Antibody variants against a NETI motif-containing protein

The target is a NETI motif-containing protein from Bacillaceae.

Target sequence: MKPKKQTFEVGANETISDCLARMEREGYRPVRRIEKPVFAQKNSKAEPKYVRQRIVFEGIRTDGNDFA

Starting antibody Fv, with each chain numbered sequentially: VH: QVQLVQSGAEVKKPGASVKVSCKASGYTSTKGNVNWMRQAPGQGLEWMGWISLKSGKTTYADKFQGRVTFTLDTSISTAYMELSRLRSDDTAVYYCARPDPGGFSWTISKWGQGTLVTVSS VL: DVVMTQSPLSLPVTLGQPASISCRSSQSDLDSNVLGQLHWYLQKPGQSPQLLIYLIDIRAWGVPDRFSGSGSGTDFTLKISRVEAEDVGVYYCMQEGRKTLTFGQGTKLEIK

In silico complex, binder last:
């Protein structure tokens, strides 16, 4: 049985829409969005550079009809 | 492409009931809900509740609990909203809205044209 | 319940200039009564509302890229980088609560 709540991370090479479509196919609707910036440094003395947002959706199971 | 077509304008007296229909033309889907909203003249949008297209389960906004009933007739792809014990501040345009069949089940992207209900003494 | 407060309520803008509309929720998206789904709608004069942006910053199909959304927690913003005549109307934010939906009061955008 699938859990009532599950997290779905947007992959580095996938769009937000792709992740949302994956959630829909698995029977989850997005209820919360968490974003964390990702930084990288060339070396220990270089200023960190922003790379991308790490996006995670919390999903809640719809059971096909409960909140749809 | 899906369209939602609502019944025509109504004029009612206080204390009466009104039943607004919302027919989905050409496409049927059981994903998502039909939402009902209203908009008093010159005012903003107000959510009244929803009915699940698959289960027929309803959720009513607290303000309307006890006065509103949502129903479905799936044989004709039509949703209904009935509001009873009407009073003058129920004068508004009433909208139905639901997901686009090709979109996500939780979006509210297809709206009917609206039904003006006028309640006057 | 969740209360959505928009500002400004009236927004006169010169054609070609940027516009910004604020939407504030009375409850954080971390609150168990708020599901964190924040959407924007546009109601053009004489028309039904249309979905503009869903899930904070994702443009609905066909929406020009001059529209953008942002925000988190309790504070959300809709921006129009260059206002065009067709952008006139009333803008609403909407947030899903636990079992309810709540619209903001609306922001009327007009060309001055």
């Amino acid at each position: 049985m699938k859990p009532k709540k599950q997290t779905f991370e947007v992959g580095a090479n996938e769009t937000i829409s792709d992740c949302l479509a994956r959630m829909e196919r698995e029977g989850y609707r997005p209820v919360r969005r968490i974003e964390k910036p990702v930084f990288a440094q060339k070396n220990s003395k270089a200023e960190p550079k922003y790379v991308r947002q790490r996006i995670v959706f919390e999903g809640i199971r719809t059971d096909g009809n409960d909140f749809a | 492409q899906v369209q939602l077509v609502q019944s025509g304008a109504e004029v009612k007296k206080p204390g009466a009931s009104v039943k607004v229909s919302c027919k989905a033309s050409g496409y049927t889907s059981t994903k998502g809900n039909v939402n009902w909203m209203r908009q008093a003249p010159g005012q903003g949008l107000e959510w009244m509740g929803w009915i699940s297209l698959k289960s027929g389960k309803t959720t009513y906004a607290d303000k309307f609990q006890g006065r509103v009933t949502f129903t479905l007739d799936t044989s004709i792809s039509t949703a209904y909203m009935e509001l009873s014990r009407l009073r003058s501040d129920d004068t508004a345009v009433y909208y139905c809205a639901r997901p686009d069949p090709g979109g996500f089940s939780w979006t509210i992207s297809k709206w009917g044209q609206g039904t003006l209900v006028t309640v006057s003494s | 319940d969740v209360v959505m407060t928009q500002s400004p309520l009236s927004l006169p803008v010169t054609l070609g200039q940027p516009a910004s509309i604020s939407c504030r929720s009375s409850q954080s998206d971390l609150d168990s009564n708020v599901l964190g789904q924040l959407h924007w709608y546009l109601q053009k004069p004489g028309q039904s509302p249309q979905l503009l942006i869903y899930l904070i910053d994702i443009r609905a199909w066909g929406v020009p890229d001059r529209f953008s959304g942002s925000g988190s927690g309790t504070d959300f913003t809709l921006k129009i980088s260059r206002v065009e005549a067709e952008d006139v109307g009333v803008y609403y934010c909407m947030q899903e609560g636990r079992k309810t939906l709540t619209f903001g009061q609306g922001t009327k955008l007009e060309i001055k």

All structures and outcomes described here come from computation, and none has been checked by experiment.

Step 1. Heavy K57R with light Q37L is predicted to improve binding over the starting design. Heavy Lys57, in CDR-H2, only grazes target Asp66, whereas arginine forms a salt bridge with it. In CDR-L1, light Leu37 gives up the glutamine's hydrogen bond to the backbone of target Pro30, but still rests against Pro30 and Val31 and now reaches Arg32. Nearby, light Asn33 and Leu35 gain backbone-to-backbone hydrogen bonds with target Glu35 and Arg33, respectively. Either the charge pair or a better-seated loop could explain the gain. Both mutations enter the baseline, the best design so far.

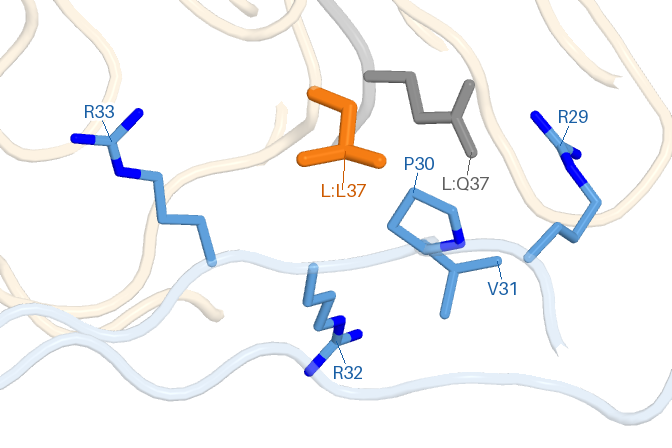
Light Q37L beside target Pro30, Val31 and Arg32, with the old side chain in gray, the new one in orange and the target's residues in blue. Only one of the repeated predictions is pictured each time, with dashes for its possible hydrogen bonds; the discussion ignores those that don't recur across predictions.

Step 2. Heavy F104R with light D57N scores far below the baseline. Heavy Phe104, in CDR-H3, lies against Leu20, Ala21 and Glu24 on a target helix. Arginine keeps the first two contacts and hydrogen-bonds to target Ser17, but replaces a flat ring with a flexible, charged chain on a partly nonpolar surface. In CDR-L2, the salt bridge from light Asp57 to target Arg33 becomes a hydrogen bond from neutral asparagine. Both changes are plausible costs, and neither is kept.

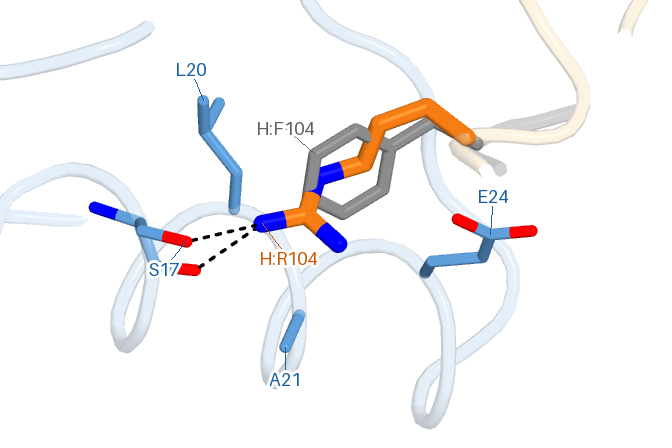
Heavy F104R with target Ser17, Leu20, Ala21 and Glu24.

Step 3. Heavy N33V/W50V leaves predicted binding about the same. In CDR-H1, valine at heavy 33 settles against target Phe67, which the asparagine hardly reaches. In CDR-H2, valine at heavy 50 maintains the tryptophan's contact with that same ring. Small hydrophobic side chains seem acceptable around target Phe67, although a gain at one position could be hiding a loss at the other. The baseline stays as it is.

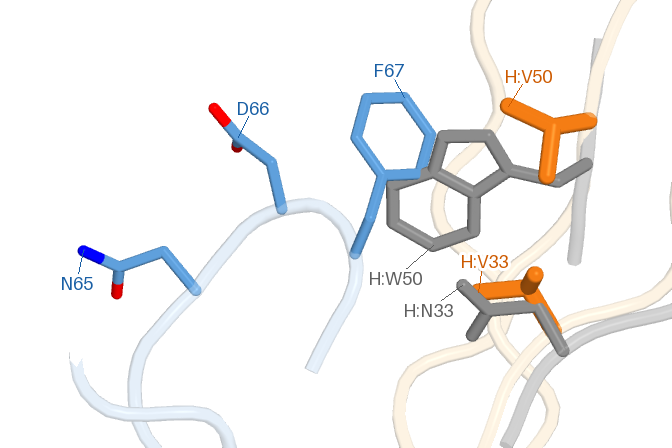
Heavy N33V/W50V around target Asn65, Asp66 and Phe67.

Step 4. The variant with heavy S105Y and light N33K is expected to be a weaker binder, and is set aside. Heavy Ser105, in CDR-H3, hydrogen-bonds to target Glu24 through both backbone and side chain. Tyrosine trades those bonds for packing against target Glu24 and Arg29 and a hydrogen bond to Thr62. Light Lys33 loses the asparagine's backbone pairing with target Glu35 and finds no lasting contact. A side-chain change can thus cost a main-chain bond, presumably by shifting the loop, though either mutation could account for the decline.

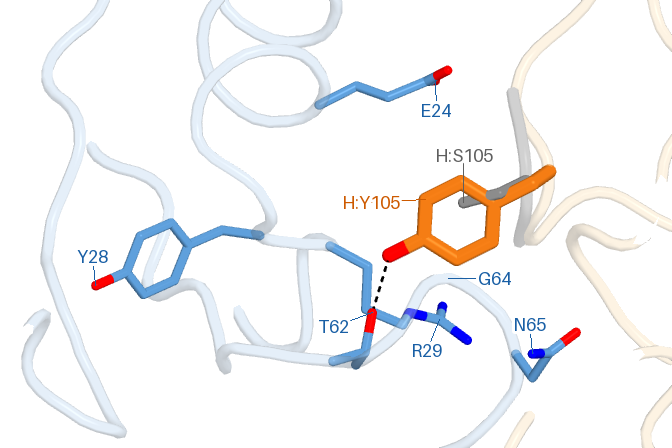
Heavy S105Y with target Glu24, Arg29 and Thr62.

Step 5. Heavy F104R with light R98F is predicted to impair binding severely, so neither is carried forward. Heavy Arg104 again hydrogen-bonds to target Ser17, but of the ring's packing partners it retains only Leu20. In CDR-L3, light Phe98 removes a positive charge from beside target Lys5 and merely brushes Phe67. Since steps 2 and 5 share heavy F104R and both fall steeply, that mutation is the likeliest cause.

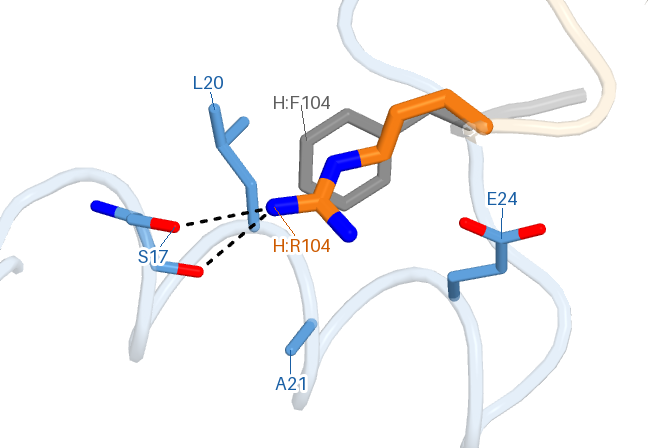
Heavy F104R alongside the target's Ser17, Leu20, Ala21 and Glu24.

Step 6. Heavy G32A with light R98N scores about level with the baseline, which is retained. Heavy Gly32, in CDR-H1, makes a backbone hydrogen bond to target Asn65, while alanine has no persistent contact. Light Asn98 removes the like-charge pairing with target Lys5 but engages nothing in its place. Either both features matter little or their effects cancel.

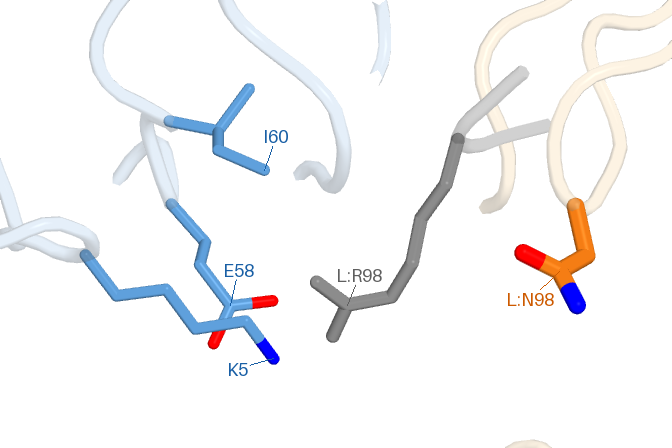
Light R98N near target Lys5, Glu58 and Ile60.

Step 7. Light R98L is computed to be roughly neutral and is not adopted. In place of a charge close to target Lys5, leucine offers a nonpolar contact with Val31, and its backbone hydrogen-bonds to target Arg29. Elsewhere, heavy Gly32 loses its bond to target Asn65 and heavy Arg57 its salt bridge with target Asp66. These losses may offset a locally sensible change.

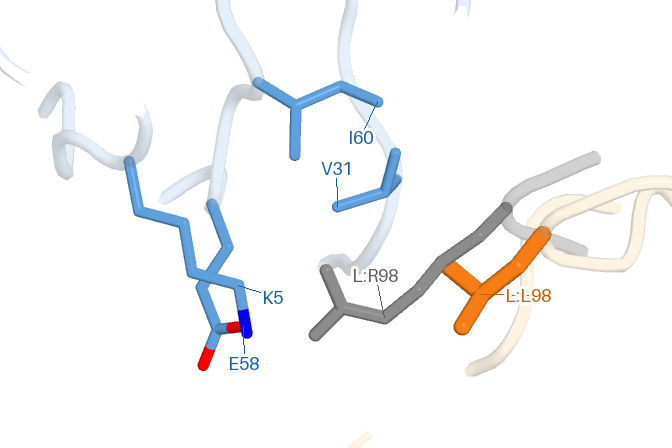
Light R98L with target Lys5, Val31, Glu58 and Ile60.

Step 8. Heavy F104Y is computed to be unfavorable. Tyrosine adds only a hydroxyl, yet it keeps just target Leu20 and loses the packing against Ala21 and Glu24. Heavy Trp106 also parts from target Leu20, and the bonds from heavy Gly32 and Arg57 to the target disappear. A reasonable inference is that the polar tip fits poorly against this helix and displaces the ring and its neighbors. Phenylalanine stays.

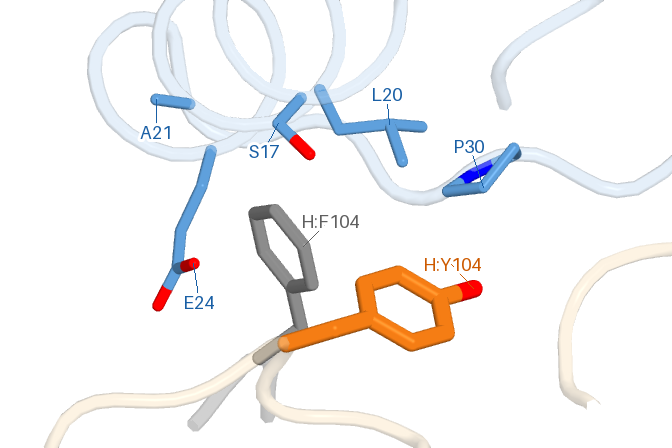
Heavy F104Y with target Leu20, Ala21, Glu24 and Pro30.

Step 9. Light I56D/R98Y scores below the baseline and is dropped. At light 56, in CDR-L2, isoleucine and aspartate alike make only glancing contact with target Arg33. Light Tyr98 replaces the arginine's like-charge pairing with packing against target Lys5, Val31, Arg32 and Ile60, a hydrogen bond to Glu58 and a backbone bond to Arg29. Heavy Gly32 and Arg57 lose their bonds to the target, but that also happens in step 7 without a net penalty. The contacts therefore do not readily explain this result.

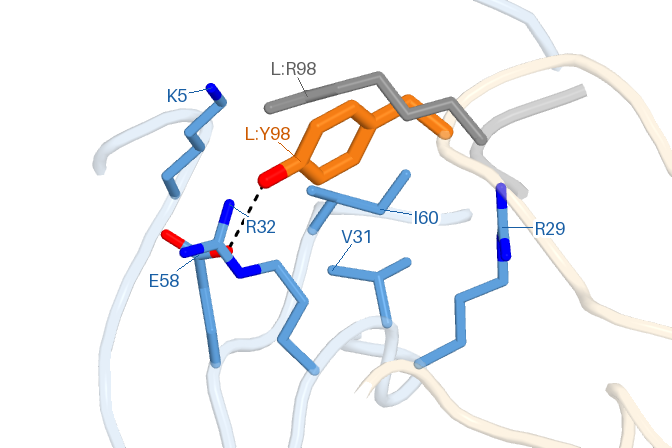
Light R98Y among target Lys5, Arg29, Val31, Arg32, Glu58 and Ile60.

Step 10. Light L37I makes no clear difference to predicted binding. Isoleucine covers target Pro30, Val31 and Arg32 just as leucine does. Light Gly97 gains a backbone hydrogen bond to target Arg29, while heavy Gly32 loses its bond to target Asn65. This patch of strand appears to accept either aliphatic shape, and the baseline keeps leucine.

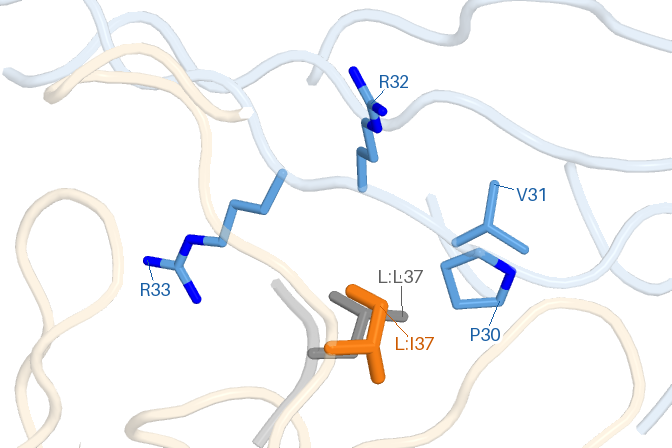
Light L37I beside target Pro30, Val31, Arg32 and Arg33.

Step 11. With heavy F104N, the antibody is expected to be a weaker binder, and the baseline stands. The small, polar asparagine abandons target Leu20 and Ala21 and scarcely meets Glu24. The bonds from heavy Gly32 and Arg57 are lost too, although light Leu30 gains contact with target Arg32. Arginine, tyrosine and asparagine all bring polarity to heavy 104 and all appear in poorer variants, suggesting that the helix prefers a large, wholly nonpolar partner.

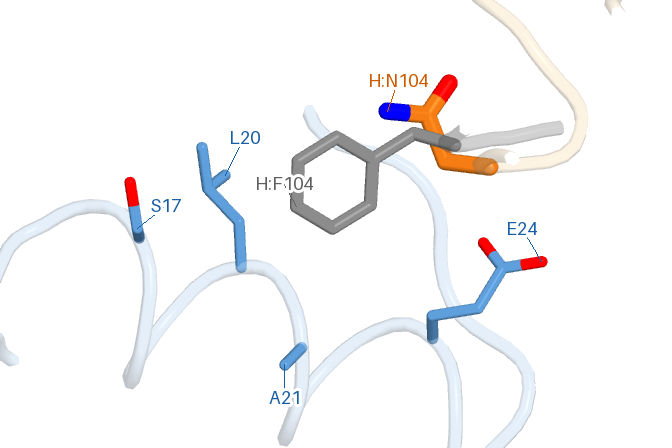
Heavy F104N with target Ser17, Leu20, Ala21 and Glu24.

Step 12. Light K99T scores on a par with the baseline. This CDR-L3 lysine has only marginal contact with target Ala68, whereas threonine leans against target Phe67. The added contact brings no evident benefit, perhaps because it buries little surface, and lysine remains.

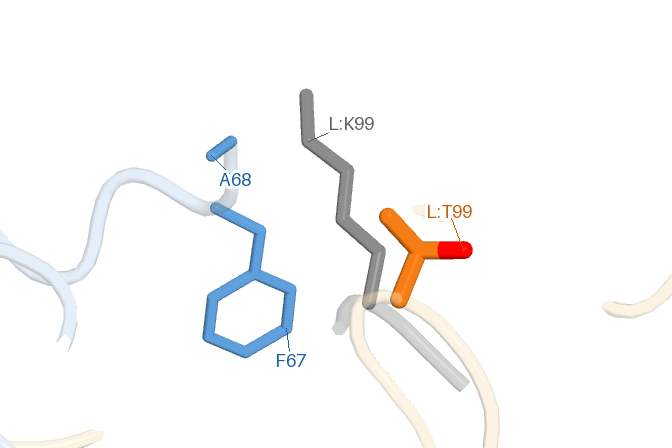
Light K99T next to target Phe67 and Ala68.

Step 13. Light E96Q is predicted to improve binding and joins the baseline. Light Glu96, in CDR-L3, forms a salt bridge with target Arg29. Neutral glutamine instead sits against target Ala68 and hydrogen-bonds to its backbone. Heavy Asn33 gains a bond to the backbone of target Phe67, and heavy Trp50 gains contact with target Asp66 and Ala68. Heavy Gly32 loses its bond to target Asn65, and light Leu55 its contact with target Pro30. An amide can donate a hydrogen bond where a carboxylate cannot, so a better hold on the target's C-terminal tail probably outweighs the lost salt bridge.

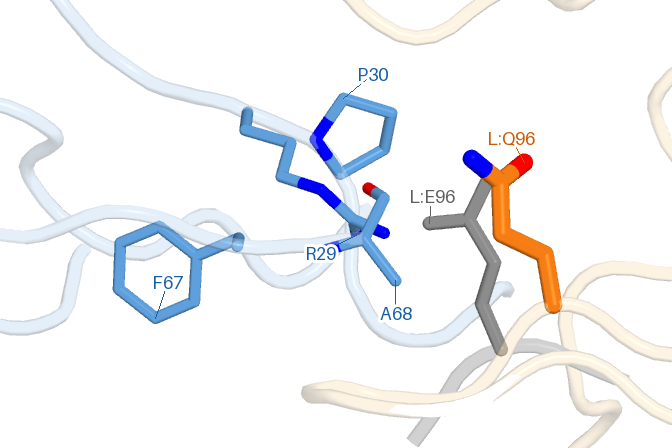
Light E96Q with target Arg29, Pro30, Phe67 and Ala68.

Step 14. Heavy T107L with light I58V scores above the baseline, and both mutations are carried forward. Neither threonine nor leucine at heavy 107, in CDR-H3, has a stable contact with the target. At light 58, in CDR-L2, valine touches target Ile16 as isoleucine does. The contacts leave the gain unexplained, and neither mutation can be credited alone.

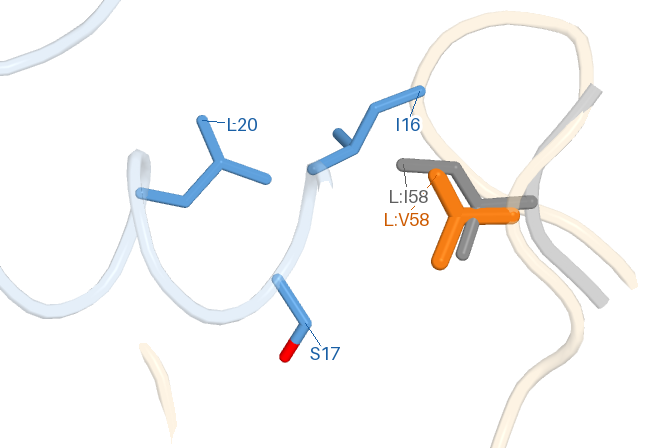
Light I58V near target Ile16, Ser17 and Leu20.

Step 15. Light I56D is predicted to impair binding and is not kept. In the current baseline, light Ile56 rests against target Arg33. Aspartate preserves that contact and adds a salt bridge, but also brings its negative charge close to target Glu35. Light Asn33 loses its backbone pairing with that glutamate, and light Leu35 its packing against target Arg33. Repulsion and a loosened CDR-L1 probably cost more than the salt bridge returns, which also makes this mutation a suspect in step 9.

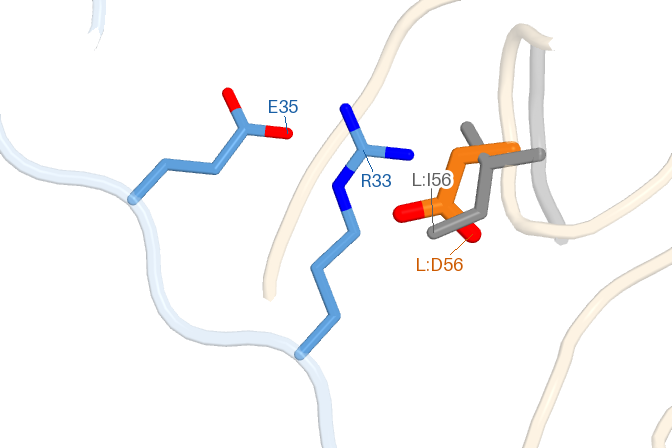
Light I56D with target Arg33 and Glu35.

The best design in the series is the baseline from step 14, carrying heavy K57R/T107L and light Q37L/I58V/E96Q. It is expected to be a far stronger binder than the starting design, and its interface is modelled with confidence.

Final sequence: VH: QVQLVQSGAEVKKPGASVKVSCKASGYTSTKGNVNWMRQAPGQGLEWMGWISLKSGRTTYADKFQGRVTFTLDTSISTAYMELSRLRSDDTAVYYCARPDPGGFSWLISKWGQGTLVTVSS VL: DVVMTQSPLSLPVTLGQPASISCRSSQSDLDSNVLGLLHWYLQKPGQSPQLLIYLIDVRAWGVPDRFSGSGSGTDFTLKISRVEAEDVGVYYCMQQGRKTLTFGQGTKLEIK

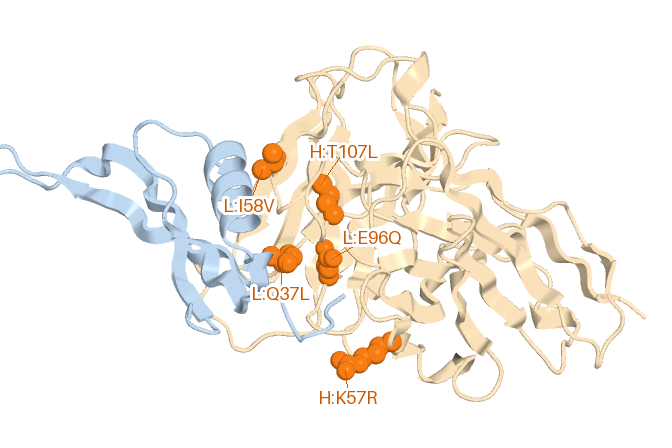
The whole final complex, with the target in pale blue, the binder in pale orange and the side chains that differ from the start as orange spheres.

On the target's helix, the predictions favor phenylalanine at heavy 104, covering target Leu20 and Ala21, and a small hydrogen-bonding serine at heavy 105, facing target Glu24. Heavy Trp106 and light Leu55 add hydrophobic contact with target Leu20, light Val58 meets target Ile16, and heavy Lys31 pairs with target Glu24.

Along the target's strand, the favored designs place an aliphatic residue, leucine or isoleucine, at light 37 over target Pro30 and Val31. They preserve the backbone pairing of light Asn33 and Leu35 with target Glu35 and Arg33, and the salt bridge from light Asp57 to target Arg33. At the tail, they use a neutral amide at light 96 against target Ala68, arginine at heavy 57 opposite target Asp66, and a hydrophobic side chain at heavy 50 against target Phe67. Light 98 and 99 tolerate some substitution without clear benefit.

The predictions argue against polar or charged groups at heavy 104, against an acid at light 56 beside target Glu35 and, less certainly, against a bulky residue at heavy 105 or lysine at light 33. Overall, they favor preserving the nonpolar cover on the helix and the backbone pairing along the strand over adding a hydrogen bond or salt bridge that disturbs either.